Q: The target is a universal stress protein from Comamonadaceae: MFKRILVPIDGSETSKKALGVAVQMASEAGGSIRIIHALDDLSFMSGHDRRGDLISVAQENAKTLLAEAAASARAKGIDADWKFIEKLGVRLGETVASEASEWNADLIVVGTHGRKGLERVLLGSGAEQVIRAAATPVLIVRGGG
The starting design is a 71-residue minibinder: EKLEIEEFFFYEDEEDNVYVGVILKSSGDDEELIVYLKVKNPNDKSYTEKIKKAFEVLKELAKILKKILNQ

Structure prediction before any mutation:
């Protein structure tokens, strides 16, 4: 169990914390991690801006983020790879759920910085989308960080 | 300081998806781990076997989380 852990990241402190938990779980189980970042921000496609300039910056930043995260996990002895996913017009949760299915993940680990209170407000829109779309167990890492 | 199982829960959202889950909290800080596992899509009629399997998965995951993070 927990041999193939999928970890979506966005560079936030909560996603870094989620990756840390995933690394600890993979180390205990002798498992592997796939780290992903999905570019699904439709703001690049709206308005009158040139699409190519903004998307190119986002792509470069995503690849740097992924490479650094994977290197960090590998430095701790984890079999980790990364994948940048660019599917314009596809919601983040569907992208994460599809990758979990295609890669045969047995756990998805997601960070959120939602406040205490109503459960839906606490999860944030990204984590909620993943929970609704995925058939794979979803571990939510929540803290003040 | 140690993570403890606070509760196992059953949750239905406004779109008729049903989930089972487990909450682990640290007694000394704001850290919280929550596992969700969807057991019912809208209009599914039977999900009893999915619920049984899901709780088995959650019990094992909670055991592993406590072992790893309470070290």
């Amino acid at each position: 169990m927990f041999k193939r852990i999928l970890v979506p990241i966005d560079g936030s402190e909560t996603s870094k914390k989620a990756l840390g938990v995933a690394v600890q779980m993979a180390s205990e189980a002798g498992g592997s991690i796939r780290i992903i970042h999905a570019l699904d921000d439709l703001s690049f496609m709206s308005g009158h801006d040139r699409r190519g300039d903004l998307i190119s910056v986002a792509q470069e930043n995503a690849k740097t983020l992924l490479a650094e995260a994977a290197a960090s996990a590998r430095a701790k002895g984890i079999d980790a790879d990364w994948k940048f996913i660019e599917k314009l017009g596809v919601r983040l949760g569907e992208t994460v759920a599809s990758e979990a299915s295609e890669w045969n993940a047995d756990l998805i680990v997601v960070g959120t910085h939602g406040r205490k209170g109503l459960e839906r407000v606490l999860l944030g829109s990204g984590a909620e989308q993943v929970i609704r779309a995925a058939a794979t167990p979803v571990l939510i890492v929540r803290g003040g960080g | 300081e140690k993570l403890e199982i606070e509760e196992f829960f059953f949750y239905e959202d406004e779109e008729d998806n049903v989930y089972v889950g487990v909450i682990l909290k640290s007694s000394g800080d704001d850290e919280e781990l929550i596992v969700y596992l969807k057991v019912k899509n809208p209009n599914d009629k039977s999900y009893t076997e999915k619920i049984k399997k899901a709780f088995e998965v959650l019990k094992e995951l909670a055991k592993i989380l406590k072992k790893i993070l309470n070290q």
How does it sit?

A: All structures and effects here are computed, not measured. The binder's third strand pairs with the target's strand from Val138 to Arg142. Its helix lies against target Phe2, Gln24, Met25 and Glu28, while binder Asp13 and Glu15 form salt bridges with target Arg132.

Q: Take tryptophan in place of the binder's Glu14, threonine in place of Glu32, and valine in place of Ile34 and Ile64. Glu14 has no steady contact; the others meet target Arg142, Ile140 and Phe2, respectively. Is this likely to hurt the interaction?

A: No, predicted binding stays about the same, so the start remains the running best. Thr32 keeps the backbone hydrogen bond to target Arg142 but loses the salt bridge. A new bridge from binder Glu7 to target Arg120 may compensate.

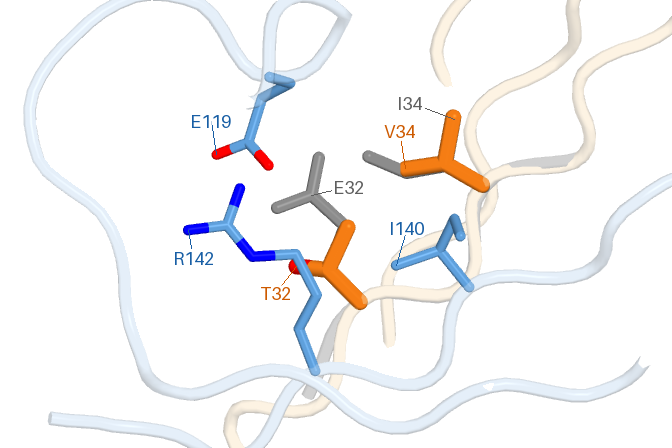
Thr32 and Val34 near target Ile140 and Arg142, with old side chains gray, new ones orange and target residues blue. The close-ups each come from a single predicted structure, whose polar contacts are dashed; the description keeps to bonds found in a majority of the models.

Q: Judge aspartate in place of Glu32, which bridges to target Arg142, with phenylalanine in place of Tyr36, which rests on target Leu123, Ile131 and Ile140. Does binding drop?

A: No, it climbs in the prediction, making this the running best. Asp32 keeps the bridge, and Phe36 lies against target Val121, Ile131 and Ile140. That greasy patch may prefer a ring without a hydroxyl, though either substitution could be responsible.

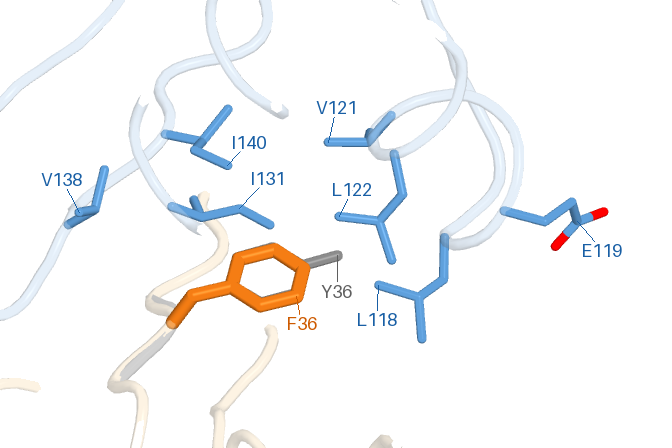
Phenylalanine in place of Tyr36, near target Val121, Ile131 and Ile140.

Q: Binder Glu60 touches target Met1, and Ile64 touches Met1 and Phe2. Is arginine in place of Glu60, with leucine in place of Ile64, predicted to bind more strongly?

A: No, it appears comparable and is not kept. Arg60 only grazes target Met1, while Leu64 preserves the hydrophobic contact with target Phe2.

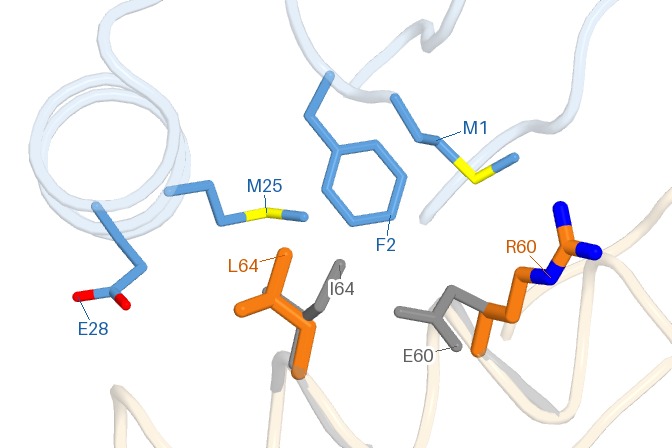
Arg60 and Leu64 near target Met1 and Phe2.

Q: Consider valine in place of Leu33, arginine in place of Lys38, tyrosine in place of Ile64 and proline in place of Ile68. The first pair meets target Leu139, Val141 and Arg132; the second, target Met1, Phe2, Gln24, Met25 and Glu28. Gain, loss or neutral?

A: A large predicted loss, with no reliable placement on the target. Proline may disrupt the helix, but it is not tested alone.

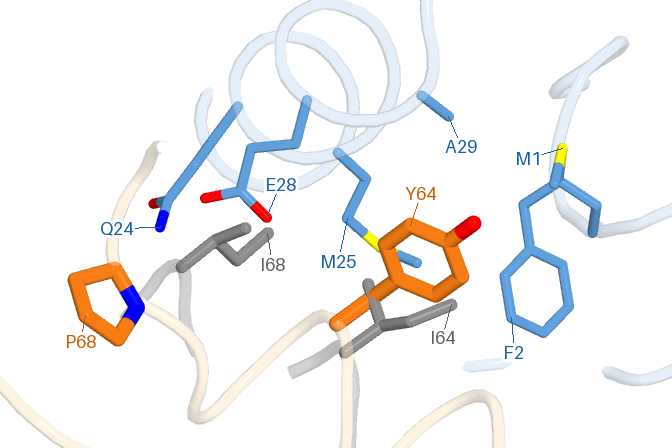
Tyr64 and Pro68 near target Phe2, Met25 and Glu28.

Q: Take tryptophan in place of Phe9, asparagine in place of Asp29, proline in place of Asp30 and leucine in place of Phe36. Only Phe36 has steady contacts, in the patch around target Ile131. Does recognition improve?

A: No, predicted recognition worsens sharply, and the binder's position becomes uncertain. Leucine may underfill the patch, or proline may distort the loop.

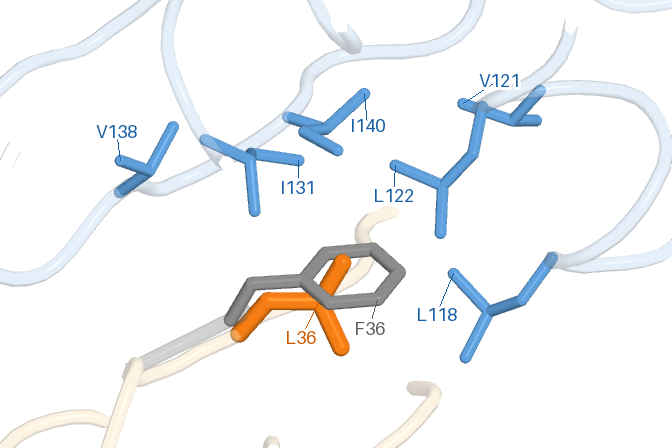
Leucine in place of Phe36, near target Val121, Ile131 and Ile140.

Q: Binder Val35, Glu60, Lys67 and Leu69 touch target Leu139, Met1, Glu28 and, faintly, Val21 and Gln24. Is glutamate in place of Val35, glutamine in place of Glu60, arginine in place of Lys67 and tryptophan in place of Leu69 likely to hurt?

A: Yes, it likely hurts badly; no dependable complex emerges. Burying glutamate's charge against target Leu139 is one plausible cause.

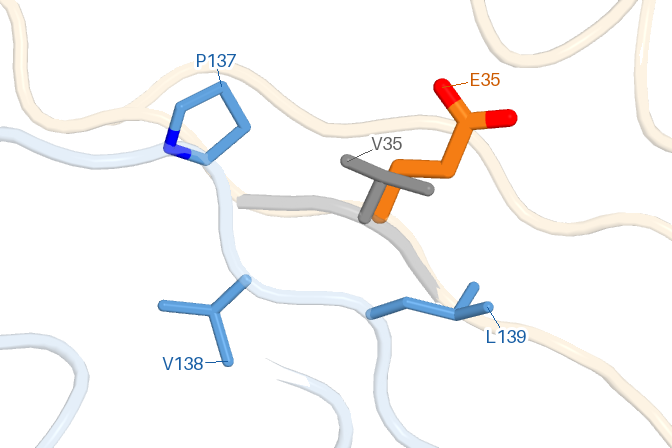
Glutamate in place of Val35, near target Pro137 and Leu139.

Q: Judge leucine in place of Ile34, which meets target Ile140 and Arg142, with tryptophan in place of Phe36, in the hydrophobic patch. Does binding drop?

A: Yes, predicted binding drops steeply. Both keep their contacts, but binder Leu33 and Val35 lose target Leu139. The bigger ring, or leucine's weaker strand preference, may shift the strand.

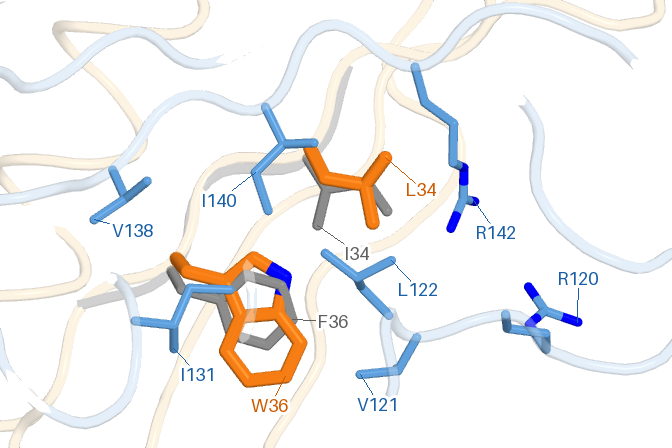
Leu34 and Trp36 near target Ile131, Ile140 and Arg142.

Q: Take alanine in place of Glu15, lysine in place of Glu31 and Asp32, and phenylalanine in place of Leu37. The originals graze target Arg132, bridge to Lys17 and Arg142, and touch Pro137, respectively. Is stronger binding predicted?

A: No, it appears far weaker, without a trustworthy arrangement. The lysines would face positive target residues, probably turning attraction into repulsion.

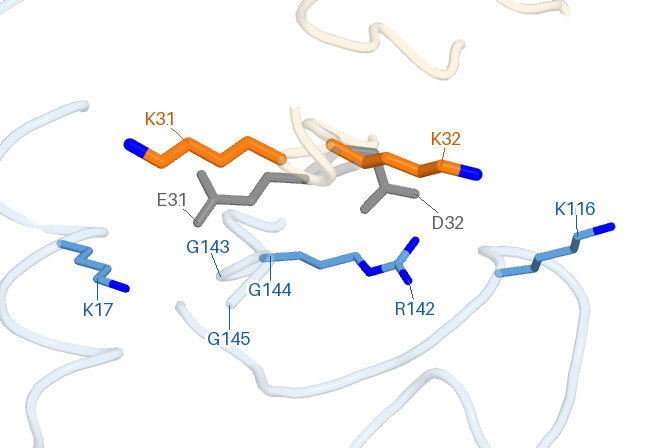
Lys31 and Lys32 near target Lys17, Lys116 and Arg142.

Q: Binder Tyr11 has no steady contact, and Asn17 brushes target Arg132. Is proline in place of Tyr11, with aspartate in place of Asn17, a gain, loss or neutral?

A: A large predicted loss, with no clear docking. The old contacts don't explain it; proline, lacking a backbone hydrogen-bond donor, may damage the binder's own sheet.

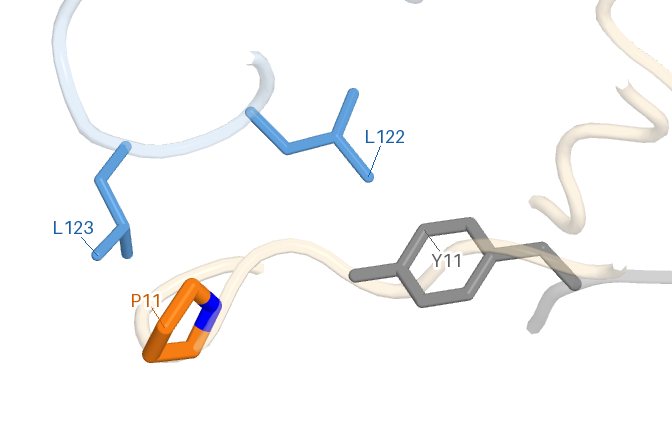
Proline in place of Tyr11, laid onto the earlier design's pose near target Leu122 and Leu123.

Q: Take glycine in place of Glu1, lysine in place of Ile51, and leucine in place of Ile23 and Ile64. Only Ile64 has steady contacts, with target Met1 and Phe2. Does recognition improve?

A: Yes, predicted recognition improves, and this becomes the running best. Leu64 keeps those contacts, Leu23 grazes target Arg120 and Arg142, and binder Ile34 gains target Arg120. The cause is unclear, especially as Leu64 brought no gain alongside Arg60.

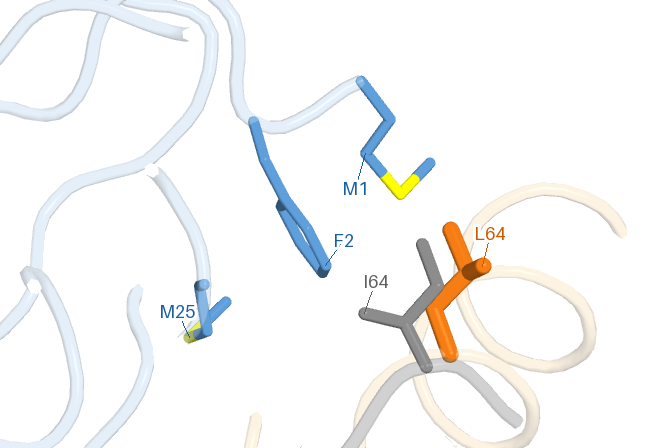
Leucine in place of Ile64, near target Met1, Phe2 and Met25.

Q: Binder Glu7 now bridges to target Arg120, and Leu64 covers target Met1 and Phe2. Is arginine in place of Glu7, with tyrosine in place of Leu64, likely to hurt?

A: No, the predicted interaction holds, and the running best stands. Arg7 loses the bridge, while Tyr64 touches target Met1, Met25 and Glu28 and hydrogen-bonds to Met25's backbone. These changes may cancel.

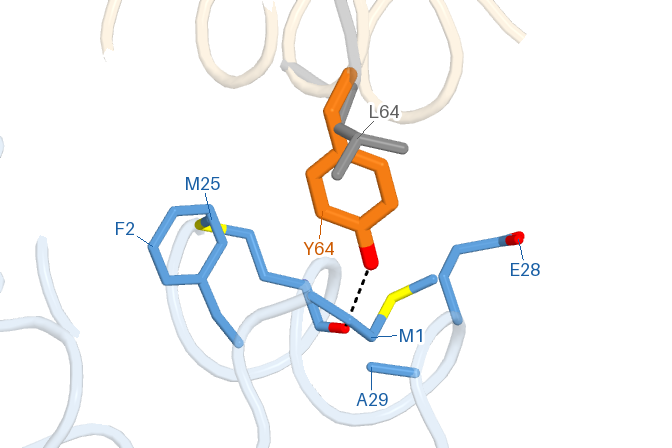
Tyrosine in place of Leu64, near target Met1, Met25 and Glu28.

Q: Judge isoleucine in place of Glu31 with tryptophan in place of Asp32, the acids bridging to target Lys17 and Arg142. Does binding drop?

A: Yes, it is predicted to fall far. Trp32 lies against target Lys116 and Arg142, and Ile31 skims the target's tail, but both bridges vanish. Hydrophobic bulk seems a poor replacement for charge here.

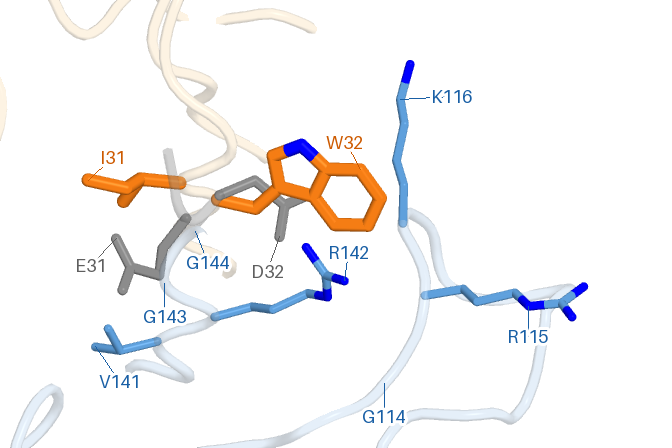
Ile31 and Trp32 near target Lys116, Arg142 and Gly143.

Q: Take tyrosine in place of Phe9 and Asp29, phenylalanine in place of Glu15, and glutamine in place of Glu31. Phe9 touches target Arg120, Asp29 nothing steadily, and the glutamates bridge to target Arg132 and Lys17. Is stronger binding predicted?

A: No, it appears much weaker. Tyr9 loses contact, Phe15 only brushes target Arg132, and Gln31 shifts to target Val141. Binder Glu14 picks up target Arg132, but removing acids near a basic surface probably costs more.

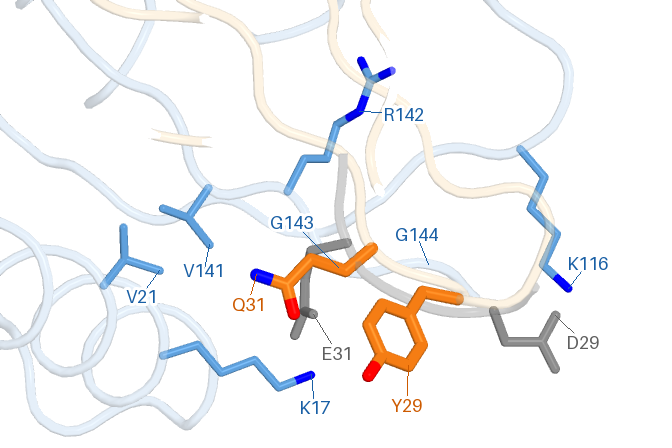
Tyr29 and Gln31 near target Lys17, Val141 and Arg142.

Q: Consider glycine in place of Glu31 and Phe36, tryptophan in place of Leu33, and glutamine in place of Leu37. The originals meet target Lys17, the hydrophobic patch, Leu139 and Val141, and Pro137. Gain, loss or neutral?

A: A large predicted loss. Trp33 reaches target Val21 and Gln37 hydrogen-bonds to target Ala135's backbone, but Gly36 keeps only its strand pairing. The emptied patch and missing bridge to target Lys17 probably outweigh those additions.

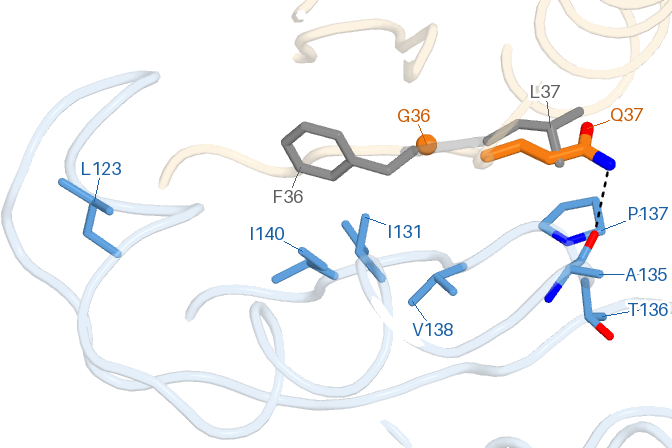
Gly36 and Gln37 near target Ile131, Ala135 and Pro137.

Q: Take tyrosine in place of Phe9 and Asp32, aspartate in place of Asn17, and methionine in place of Tyr19. The originals touch target Arg120, Arg142, Arg132 faintly, and Ile131 with Arg132. Does recognition improve?

A: No, predicted recognition worsens greatly. Tyr32 cannot bridge to target Arg142, Met19 keeps only target Ile131, and Tyr9 and Asp17 lose their partners. Several losses probably add up.

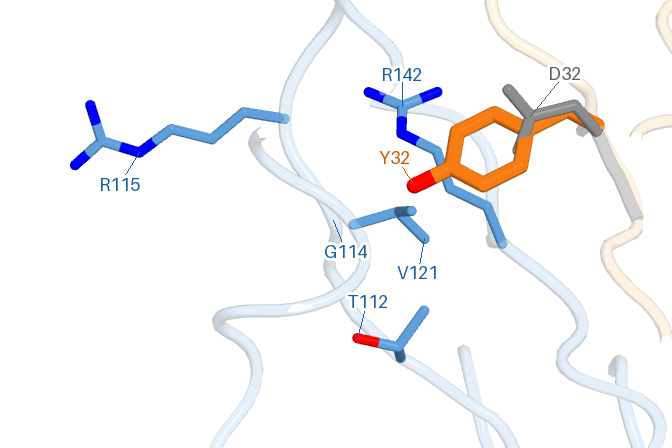
Tyrosine in place of Asp32, near target Arg115 and Arg142.

Q: Binder Glu7 bridges to target Arg120, Asp13 and Glu15 to target Arg132, and Leu61 covers target Met1 and Phe2. Is leucine in place of Glu7, tryptophan in place of Asp13, and aspartate in place of Glu15 and Leu61 likely to hurt?

A: Yes, it likely hurts severely, leaving no credible bound arrangement. Removing acids and putting charge against target Phe2 could both contribute.

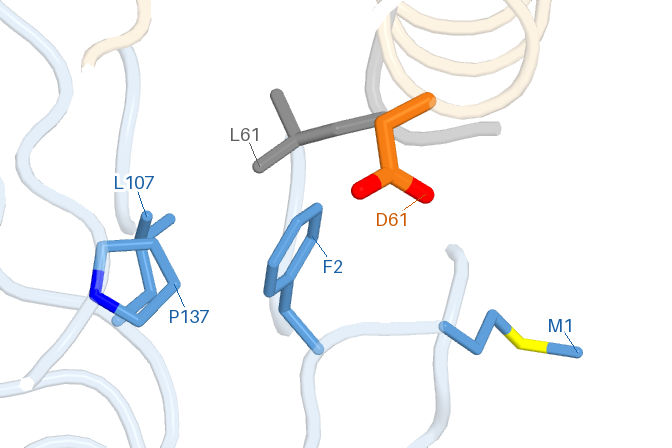
Aspartate in place of Leu61, near target Met1 and Phe2.

Q: Which design is best overall?

A: The one carrying Gly1, Leu23, Asp32, Phe36, Lys51 and Leu64, predicted to bind far better than the start: GKLEIEEFFFYEDEEDNVYVGVLLKSSGDDEDLIVFLKVKNPNDKSYTEKKKKAFEVLKELAKLLKKILNQ

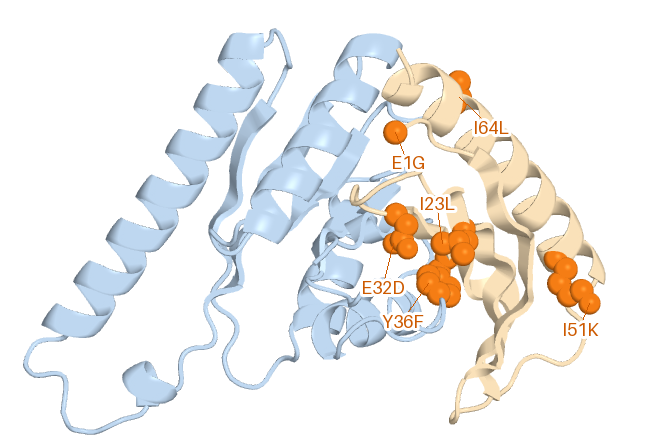
The final complex, with target pale blue, binder pale orange and changed side chains as orange spheres.

Q: What does this target want from a binder?

A: The predictions favor a strand paired with target Val138 to Arg142, with hydrophobic side chains at binder positions 33 to 37. Phenylalanine suits 36; variants with leucine, tryptophan or glycine there fare much worse. On the helix, nonpolar residues at 61, 64, 65 and 68 cover target Phe2 and Met25, with 64 the most forgiving.

They also favor acids at binder 13, 15, 31 and 32, facing target Arg132, Lys17 and Arg142, although variants lacking the bridge at 7 or 32 can hold steady. They disfavor proline within strands or the helix, charge against hydrophobic patches, and positive or bulky residues at 31 and 32. Because substitutions come in groups, these preferences remain inferences.